# Mutating a minibinder against an actinomycete metallopeptidase family protein

The target is a metallopeptidase family protein from Actinomycetes.

Target sequence: MDPGAVPLDVFEAMVVDALDSLPDWVLPVVSEIAVLVEDEQAESERRPGILLLGLYRGVPRTSHYGRAPGTLPDTITLYRLPIVEVCARLEDVPARVRTVLVHEVGHAMGMSESELRELGWA

Starting binder sequence: MTIDELYRAIEELLEEVKGDPEGAETYREGMRRIREFRREGPPPAELRYRLAILRSQLMMFIRMMKRERRRRQ

All structures and outcomes here are computed predictions, and none has been measured in an experiment.

1. What does Arg50Ala + Met60Leu + Arg67His do in the binder's third helix? It ranks worse than the parent sequence, meaning the best design so far, which here is the starting binder. The mutations remove two positive charges and swap a flexible methionine for a branched leucine. Neither design has a reliable placement on the target, so contacts cannot explain the difference, and the mutations are dropped.

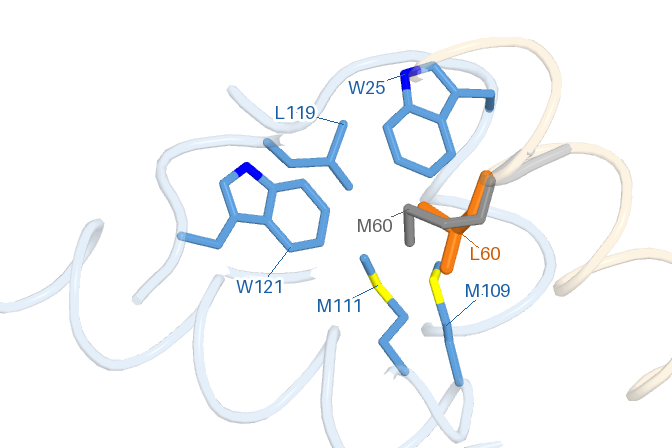
Met60Leu near target Trp25, Met109, Met111, Leu119 and Trp121, with the old binder laid onto the new pose, the old side chain gray, the new one orange and target residues blue. Each close-up shows one of several predicted models, with close polar atoms joined by dashes; the discussion ignores those that don't recur across predictions.

2. How does Ile53Val + Ser56Phe + Arg63Glu fare on the same helix? It scores below the parent sequence. This trial shortens a hydrophobic side chain, adds an aromatic ring and reverses a charge. The binder's position remains uncertain, so no particular contact can be blamed, and the starting binder stays.

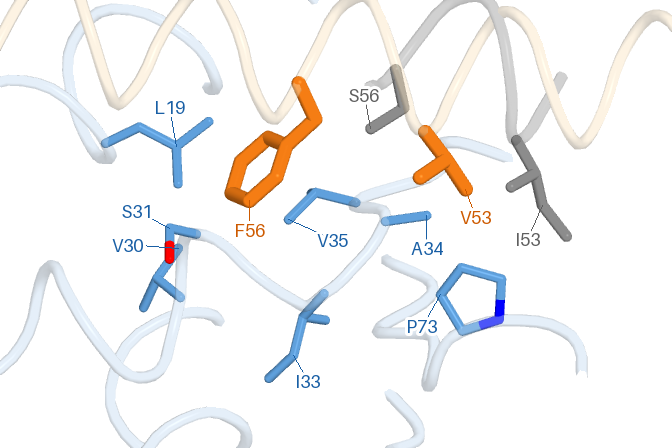
Ser56Phe and Ile53Val, with target residues including Leu19, Val30, Ala34 and Pro73.

3. Does Arg71Lys, near the end of the third helix, make a difference? It ranks far better and becomes the parent sequence. The binder now takes a well-defined position, with its Lys71 just brushing target Asp24. Both arginine and lysine are positive and could complement an aspartate, and so faint a contact does not explain so large a gain.

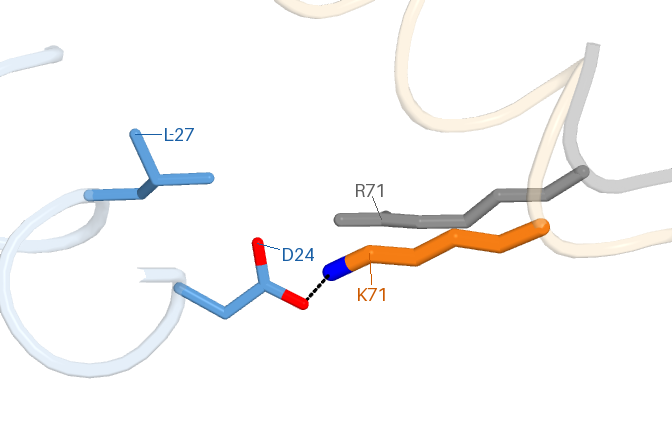
Arg71Lys, with target Asp24 and Leu27.

4. What comes of Ala52Met, which lengthens a hydrophobic side chain? The variant scores below the parent sequence and is set aside. Binder Ala52 only grazes target Leu36, whereas methionine rests against it. Elsewhere, binder Arg50 gains contact with target Leu72, but binder Met64 loses its packing with target Leu27. Closer contact at one end of the helix may come at the expense of the other.

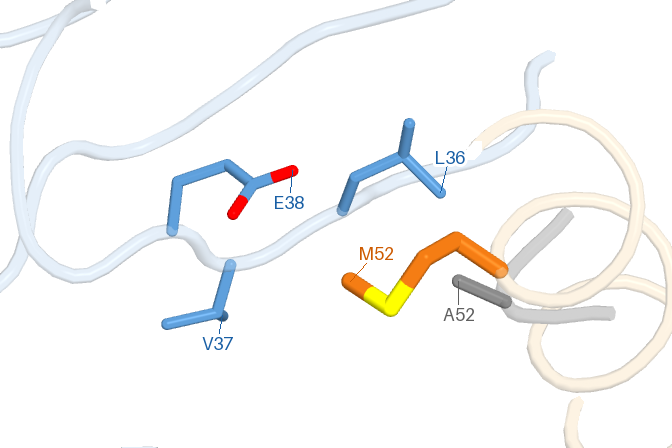
Ala52Met, with target Leu36, Val37 and Glu38.

5. How does the binder respond to Glu16Arg, a charge reversal in its first helix? It ranks worse, so the glutamate stays. Binder Glu16 has no lasting contact with the target, yet with arginine there the complex is no longer predicted reliably. The cause might lie in the binder's own fold or overall charge, but the contacts do not show it.

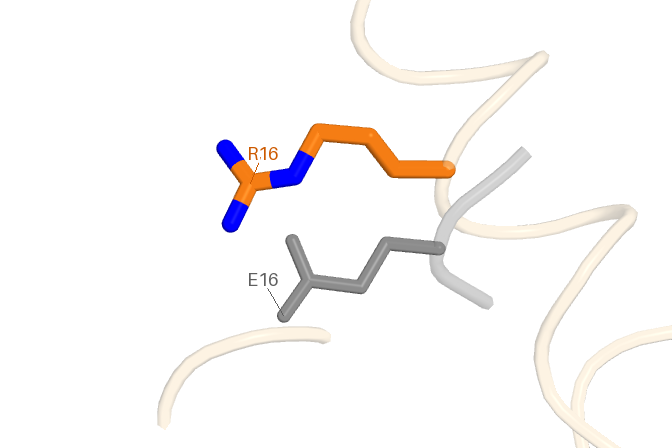
Glu16Arg, with no target residue near enough to be drawn.

6. What happens with Arg48Tyr, early in the third helix? The design scores far below the parent sequence, which is retained. Binder Arg48 forms a salt bridge with target Glu38, and the tyrosine variant has no dependable pose. Tyrosine can donate a hydrogen bond but offers no positive charge to a carboxylate. Since this is the only mutation, the result suggests that the charge pair helps hold the helix in place.

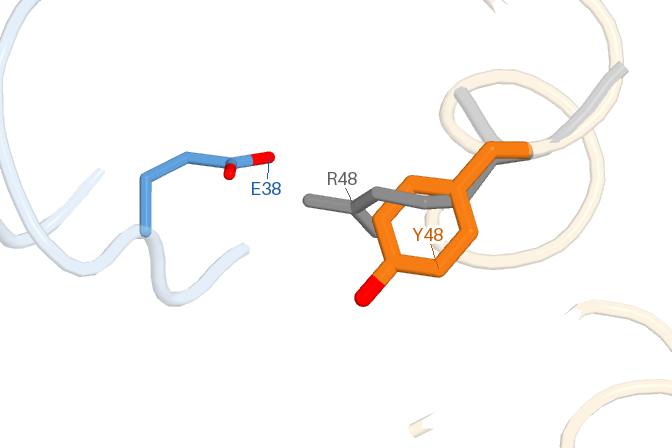
Arg48Tyr laid onto the earlier design's pose, with target Glu38.

7. Where does Ala52Leu + Ser56Val land? It ranks far worse and is discarded. In the parent sequence, Ala52 lightly touches target Leu36, while Ser56 sits against target Ala34 and hydrogen bonds to the backbone of target Val35. The variant cannot be placed with confidence. Valine lacks the hydroxyl for that bond and branches close to the backbone, so it may crowd the target's strand, though the leucine could also contribute.

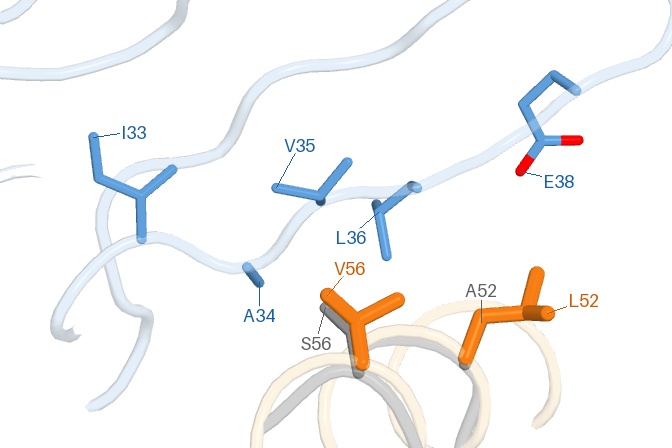
Ser56Val and Ala52Leu on the earlier design's pose, with target Ile33, Ala34, Val35, Leu36 and Glu38.

8. What is the effect of Tyr49Thr + Ala52Gly + Arg55Lys? It scores far below the parent sequence and is not kept. Beforehand, binder Tyr49 and, more faintly, Ala52 touch target Leu36, and binder Arg55 makes a salt bridge with target Glu12. Afterwards the pose is uncertain. Threonine offers less packing surface, glycine tends to loosen a helix, and lysine keeps the charge with less reach. Any of these could account for the loss.

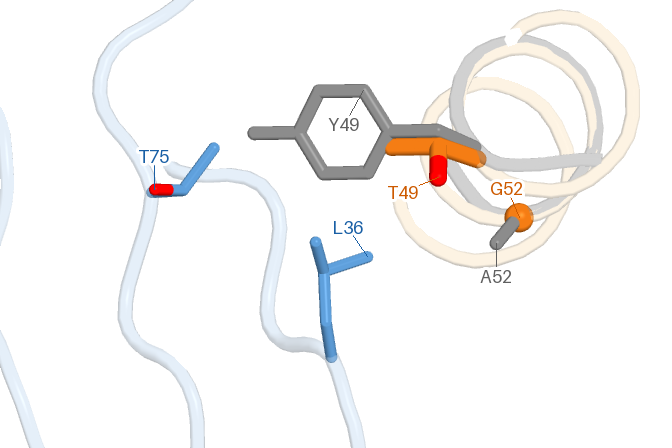
Tyr49Thr and Ala52Gly on the earlier design's pose, with target Leu36 and Thr75.

9. How does Arg63Ile, a swap of charge for hydrocarbon, compare? It scores above the parent sequence and is carried forward. Binder Arg63 lies against target Leu19 and forms a salt bridge with target Asp20. Isoleucine gives up the bridge but packs against target Val16, Leu19 and Asp20, which suggests that this partly hydrophobic helix face prefers a nonpolar partner. Other contacts shift too: binder Tyr49 and Ile53 settle against target Leu72, Ile53 leaves target Leu36, and binder Arg67 gains packing with target Asp20.

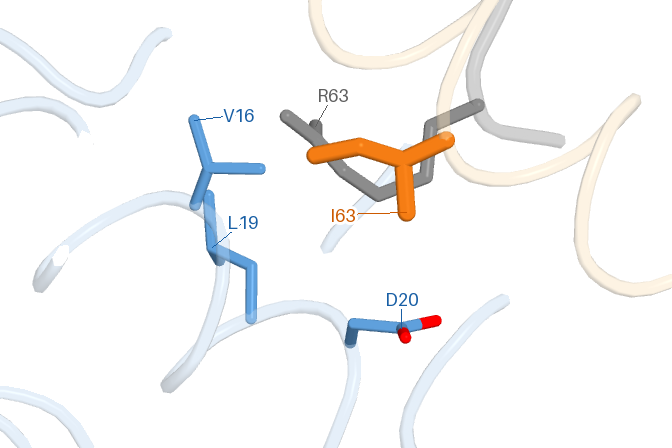
Arg63Ile, with target Val16, Leu19 and Asp20.

10. What about isoleucine at three more positions, in Arg50Ile + Ser56Ile + Arg67Ile? This ranks far worse, and the parent sequence stands. Binder Arg50 only skims target Leu72, but Arg67 is deeply engaged: it hydrogen bonds to the backbone of target Asp20 and Leu22, forms salt bridges with target Asp20 and Asp24, and leans on target Asp20 and Leu27. Isoleucine can supply neither those polar bonds nor the one from binder Ser56 to target Val35. The variant has no clear placement, plausibly through lost bonds at position 67, added bulk at 56, or both.

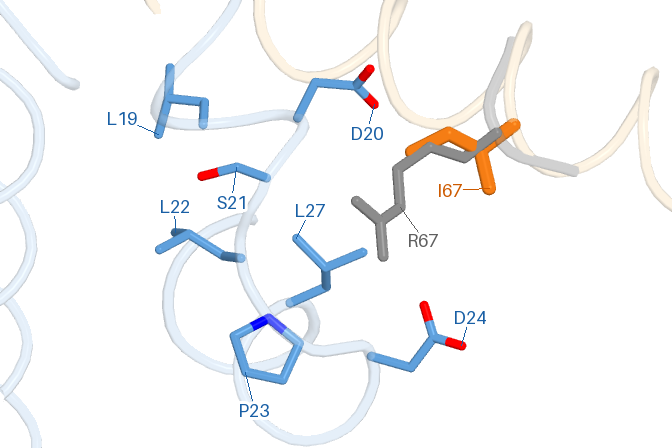
Arg67Ile on the earlier design's pose, with target residues including Asp20, Leu22, Asp24 and Leu27.

11. Which way does Leu14Phe + Ser56Ala move the design? It ranks better, and both mutations join the parent sequence. Binder position 14 makes no stable target contact with either side chain. Binder Ala56 still fits against target Ala34, without serine's hydrogen bond to target Val35, so that bond appears dispensable. Binder Ile53 regains target Leu36, while binder Arg67 loses its salt bridge to target Asp20. Alanine may help by being small and helix-friendly, but its effect cannot be separated from that of the phenylalanine.

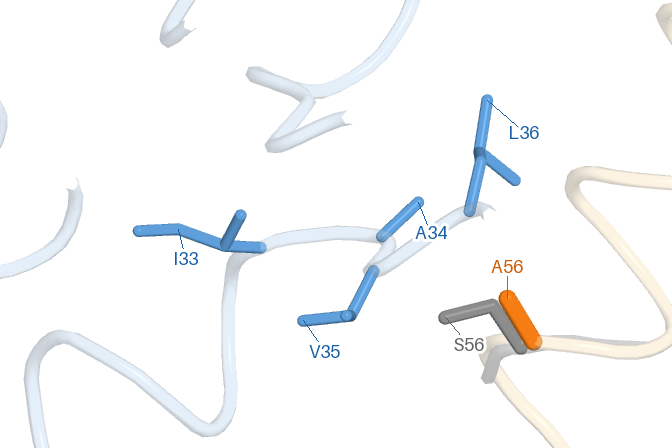
Ser56Ala, with target Ile33, Ala34, Val35 and Leu36.

12. What does Met60Leu + Arg67His, part of the first trial, do in this background? It scores far below the parent sequence and is dropped. Binder Met60 nestles among target Leu19, Val30 and Ser31, while binder Arg67 reaches target Asp24, Leu27 and the backbone of Asp20 and Leu22. With the mutations, the binder's position becomes uncertain. Histidine is shorter than arginine and mostly uncharged, and leucine is less adaptable than methionine, so either may be responsible.

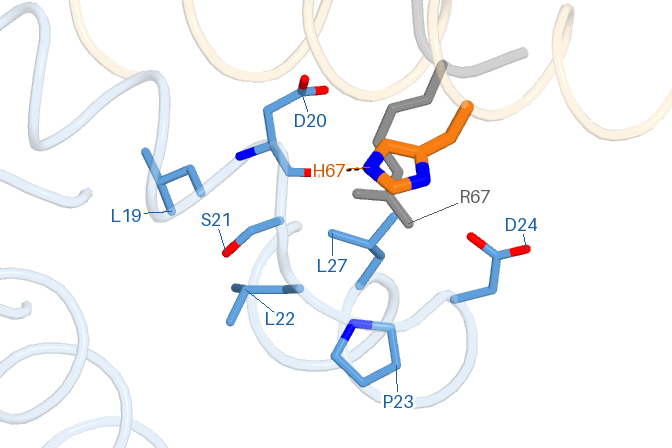
Arg67His, with target residues including Asp20, Leu22, Asp24 and Leu27.

13. How does the binder do with Asp20Ser + Tyr49His + Ala52Met? It scores above the parent sequence, and all three mutations are kept. The binder's own residue 20, in a loop, has no persistent target contact before or after. Binder Tyr49 grazes target Leu36, Leu72 and Thr75, whereas histidine grazes only Leu36, and binder Met52 packs against that leucine where alanine hardly reaches it. Packing is lost between binder Ile53 and target Leu36, and between binder Arg67 and target Asp20. Because Ala52Met alone ranks worse in trial 4, either its value depends on the surrounding sequence or its companions supply the gain.

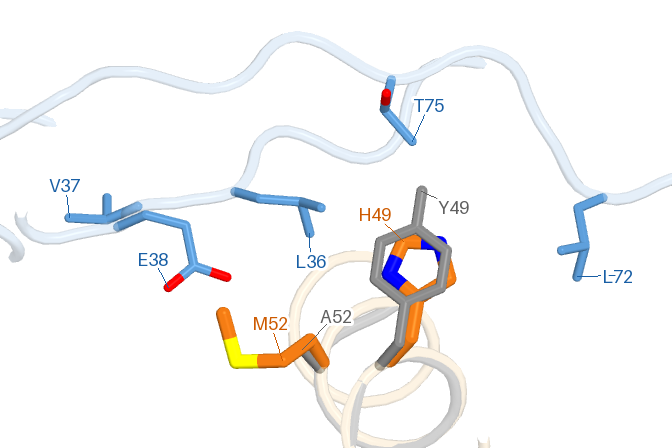
Tyr49His and Ala52Met, with target Leu36, Val37, Glu38, Leu72 and Thr75.

14. What follows from Ala56Leu on its own? The variant ranks far worse, so alanine remains. Binder Ala56 lies against target Ala34, and with leucine no trustworthy pose emerges. Both side chains are nonpolar and comfortable in a helix, which points to size. The binder probably passes too close to the target's strand here to fit a leucine.

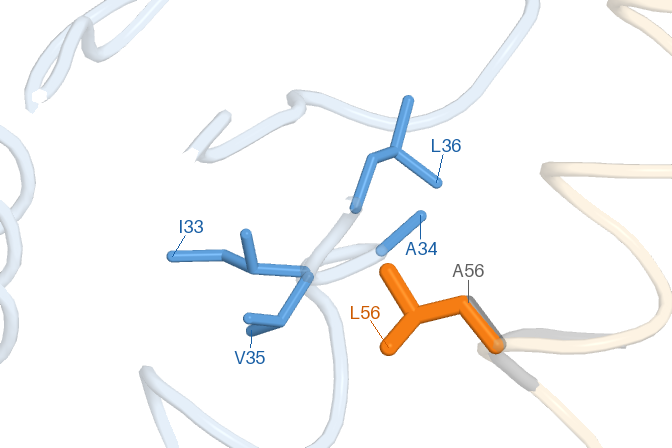
Ala56Leu on the earlier design's pose, with target Ile33, Ala34, Val35 and Leu36.

15. How does Ile53Trp, one helical turn away, turn out? It scores far below the parent sequence and is rejected. Binder Ile53 fits against target Ala34 and Pro73, while the tryptophan variant has no settled position. Although these target residues suit a hydrophobic partner, a broad, rigid indole ring may be too large for the space beside them.

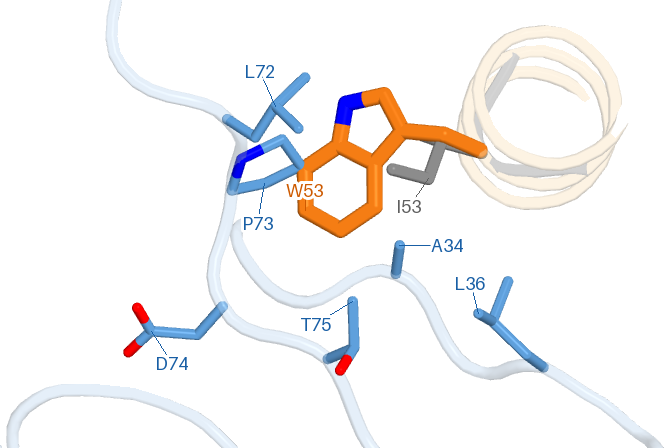
Ile53Trp on the earlier design's pose, with target residues including Ala34, Leu36, Leu72 and Pro73.

16. What does Ile63Asn + Arg67Tyr bring? It ranks far worse, leaving the parent sequence unchanged. Binder Ile63 covers target Val16, Leu19 and Asp20, and binder Arg67 bonds to the target's backbone, pairs with its Asp24 and touches its Leu27. The variant cannot be positioned reliably. Asparagine is probably a poor match for the hydrophobic patch, and tyrosine cannot make the salt bridge, but the trial does not separate these effects.

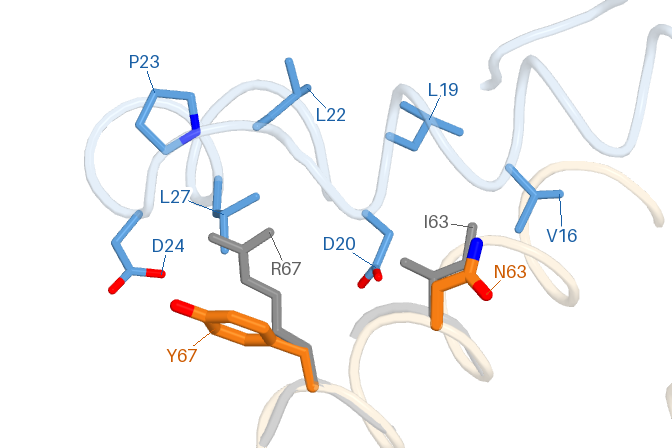
Arg67Tyr and Ile63Asn on the earlier design's pose, with target residues including Val16, Leu19, Asp20, Asp24 and Leu27.

17. Where does Ala56Trp + Gln57Met leave the design? It scores far below the parent sequence and is not adopted. Binder Trp56 contacts target Leu19 and Val35 as well as alanine's partner, Ala34. Binder Met57 loses glutamine's light touch on target Pro73, and binder Met64 gains packing with target Ser31. These contacts do not readily explain the drop. Fitting tryptophan may strain the helix's seating, in line with the other large residues tried there, although Gln57Met may share the blame.

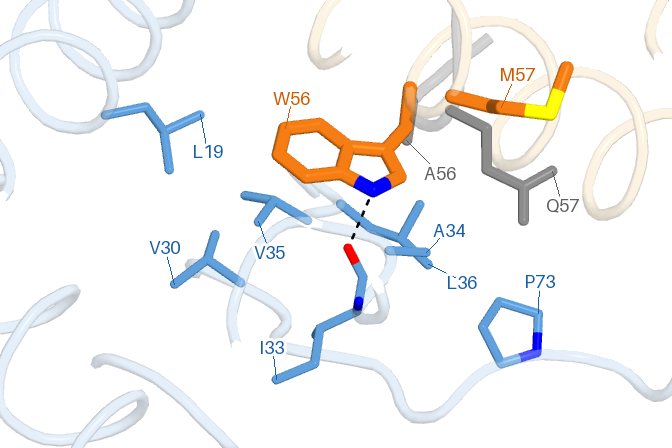
Ala56Trp and Gln57Met, with target residues including Leu19, Ala34, Val35 and Pro73.

The best design overall comes from trial 13 and carries Leu14Phe + Asp20Ser + Tyr49His + Ala52Met + Ser56Ala + Arg63Ile + Arg71Lys. It ranks far better than the starting binder, and its interface is predicted with confidence.

Final binder sequence: MTIDELYRAIEELFEEVKGSPEGAETYREGMRRIREFRREGPPPAELRHRLMILRAQLMMFIIMMKRERRKRQ

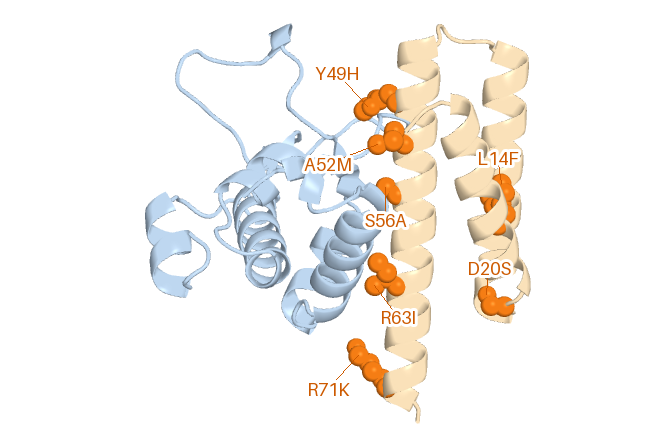
The whole final complex, with the target pale blue, the binder pale orange and side chains that differ from the start as orange spheres.

Against this target, the predictions favor a binder whose third helix presents a hydrophobic middle flanked by positive charges. Toward one end, binder Arg48 and Arg55 pair with target Glu38 and Glu12, respectively. At the other, binder Arg70 pairs with target Asp20, and binder Arg67 and Lys71 with target Asp24, while Arg67 also bonds to the target's backbone. Single mutations support arginine at 48 and lysine at 71, whereas the case for Arg55 and Arg67 rests on contacts and combined mutations, and that for Arg70 on its contact alone.

In the middle, the predictions favor nonpolar side chains sized to fit: isoleucine at 63 against target Val16 and Leu19, isoleucine at 53 against target Ala34 and Pro73, and a residue as small as alanine at 56 against target Ala34. Binder Met60 covers target Leu19, Val30 and Ser31, binder Met64 meets target Leu27, and binder Met52 meets target Leu36, though its own benefit is unproven. Outside this helix, binder Met1 rests on target Leu8.

The predictions argue against bulk at binder position 56, tryptophan at 53, and giving up the arginines at 48 or 67. They also caution against adding contact for its own sake, since a larger side chain can touch more of the target while the design ranks worse.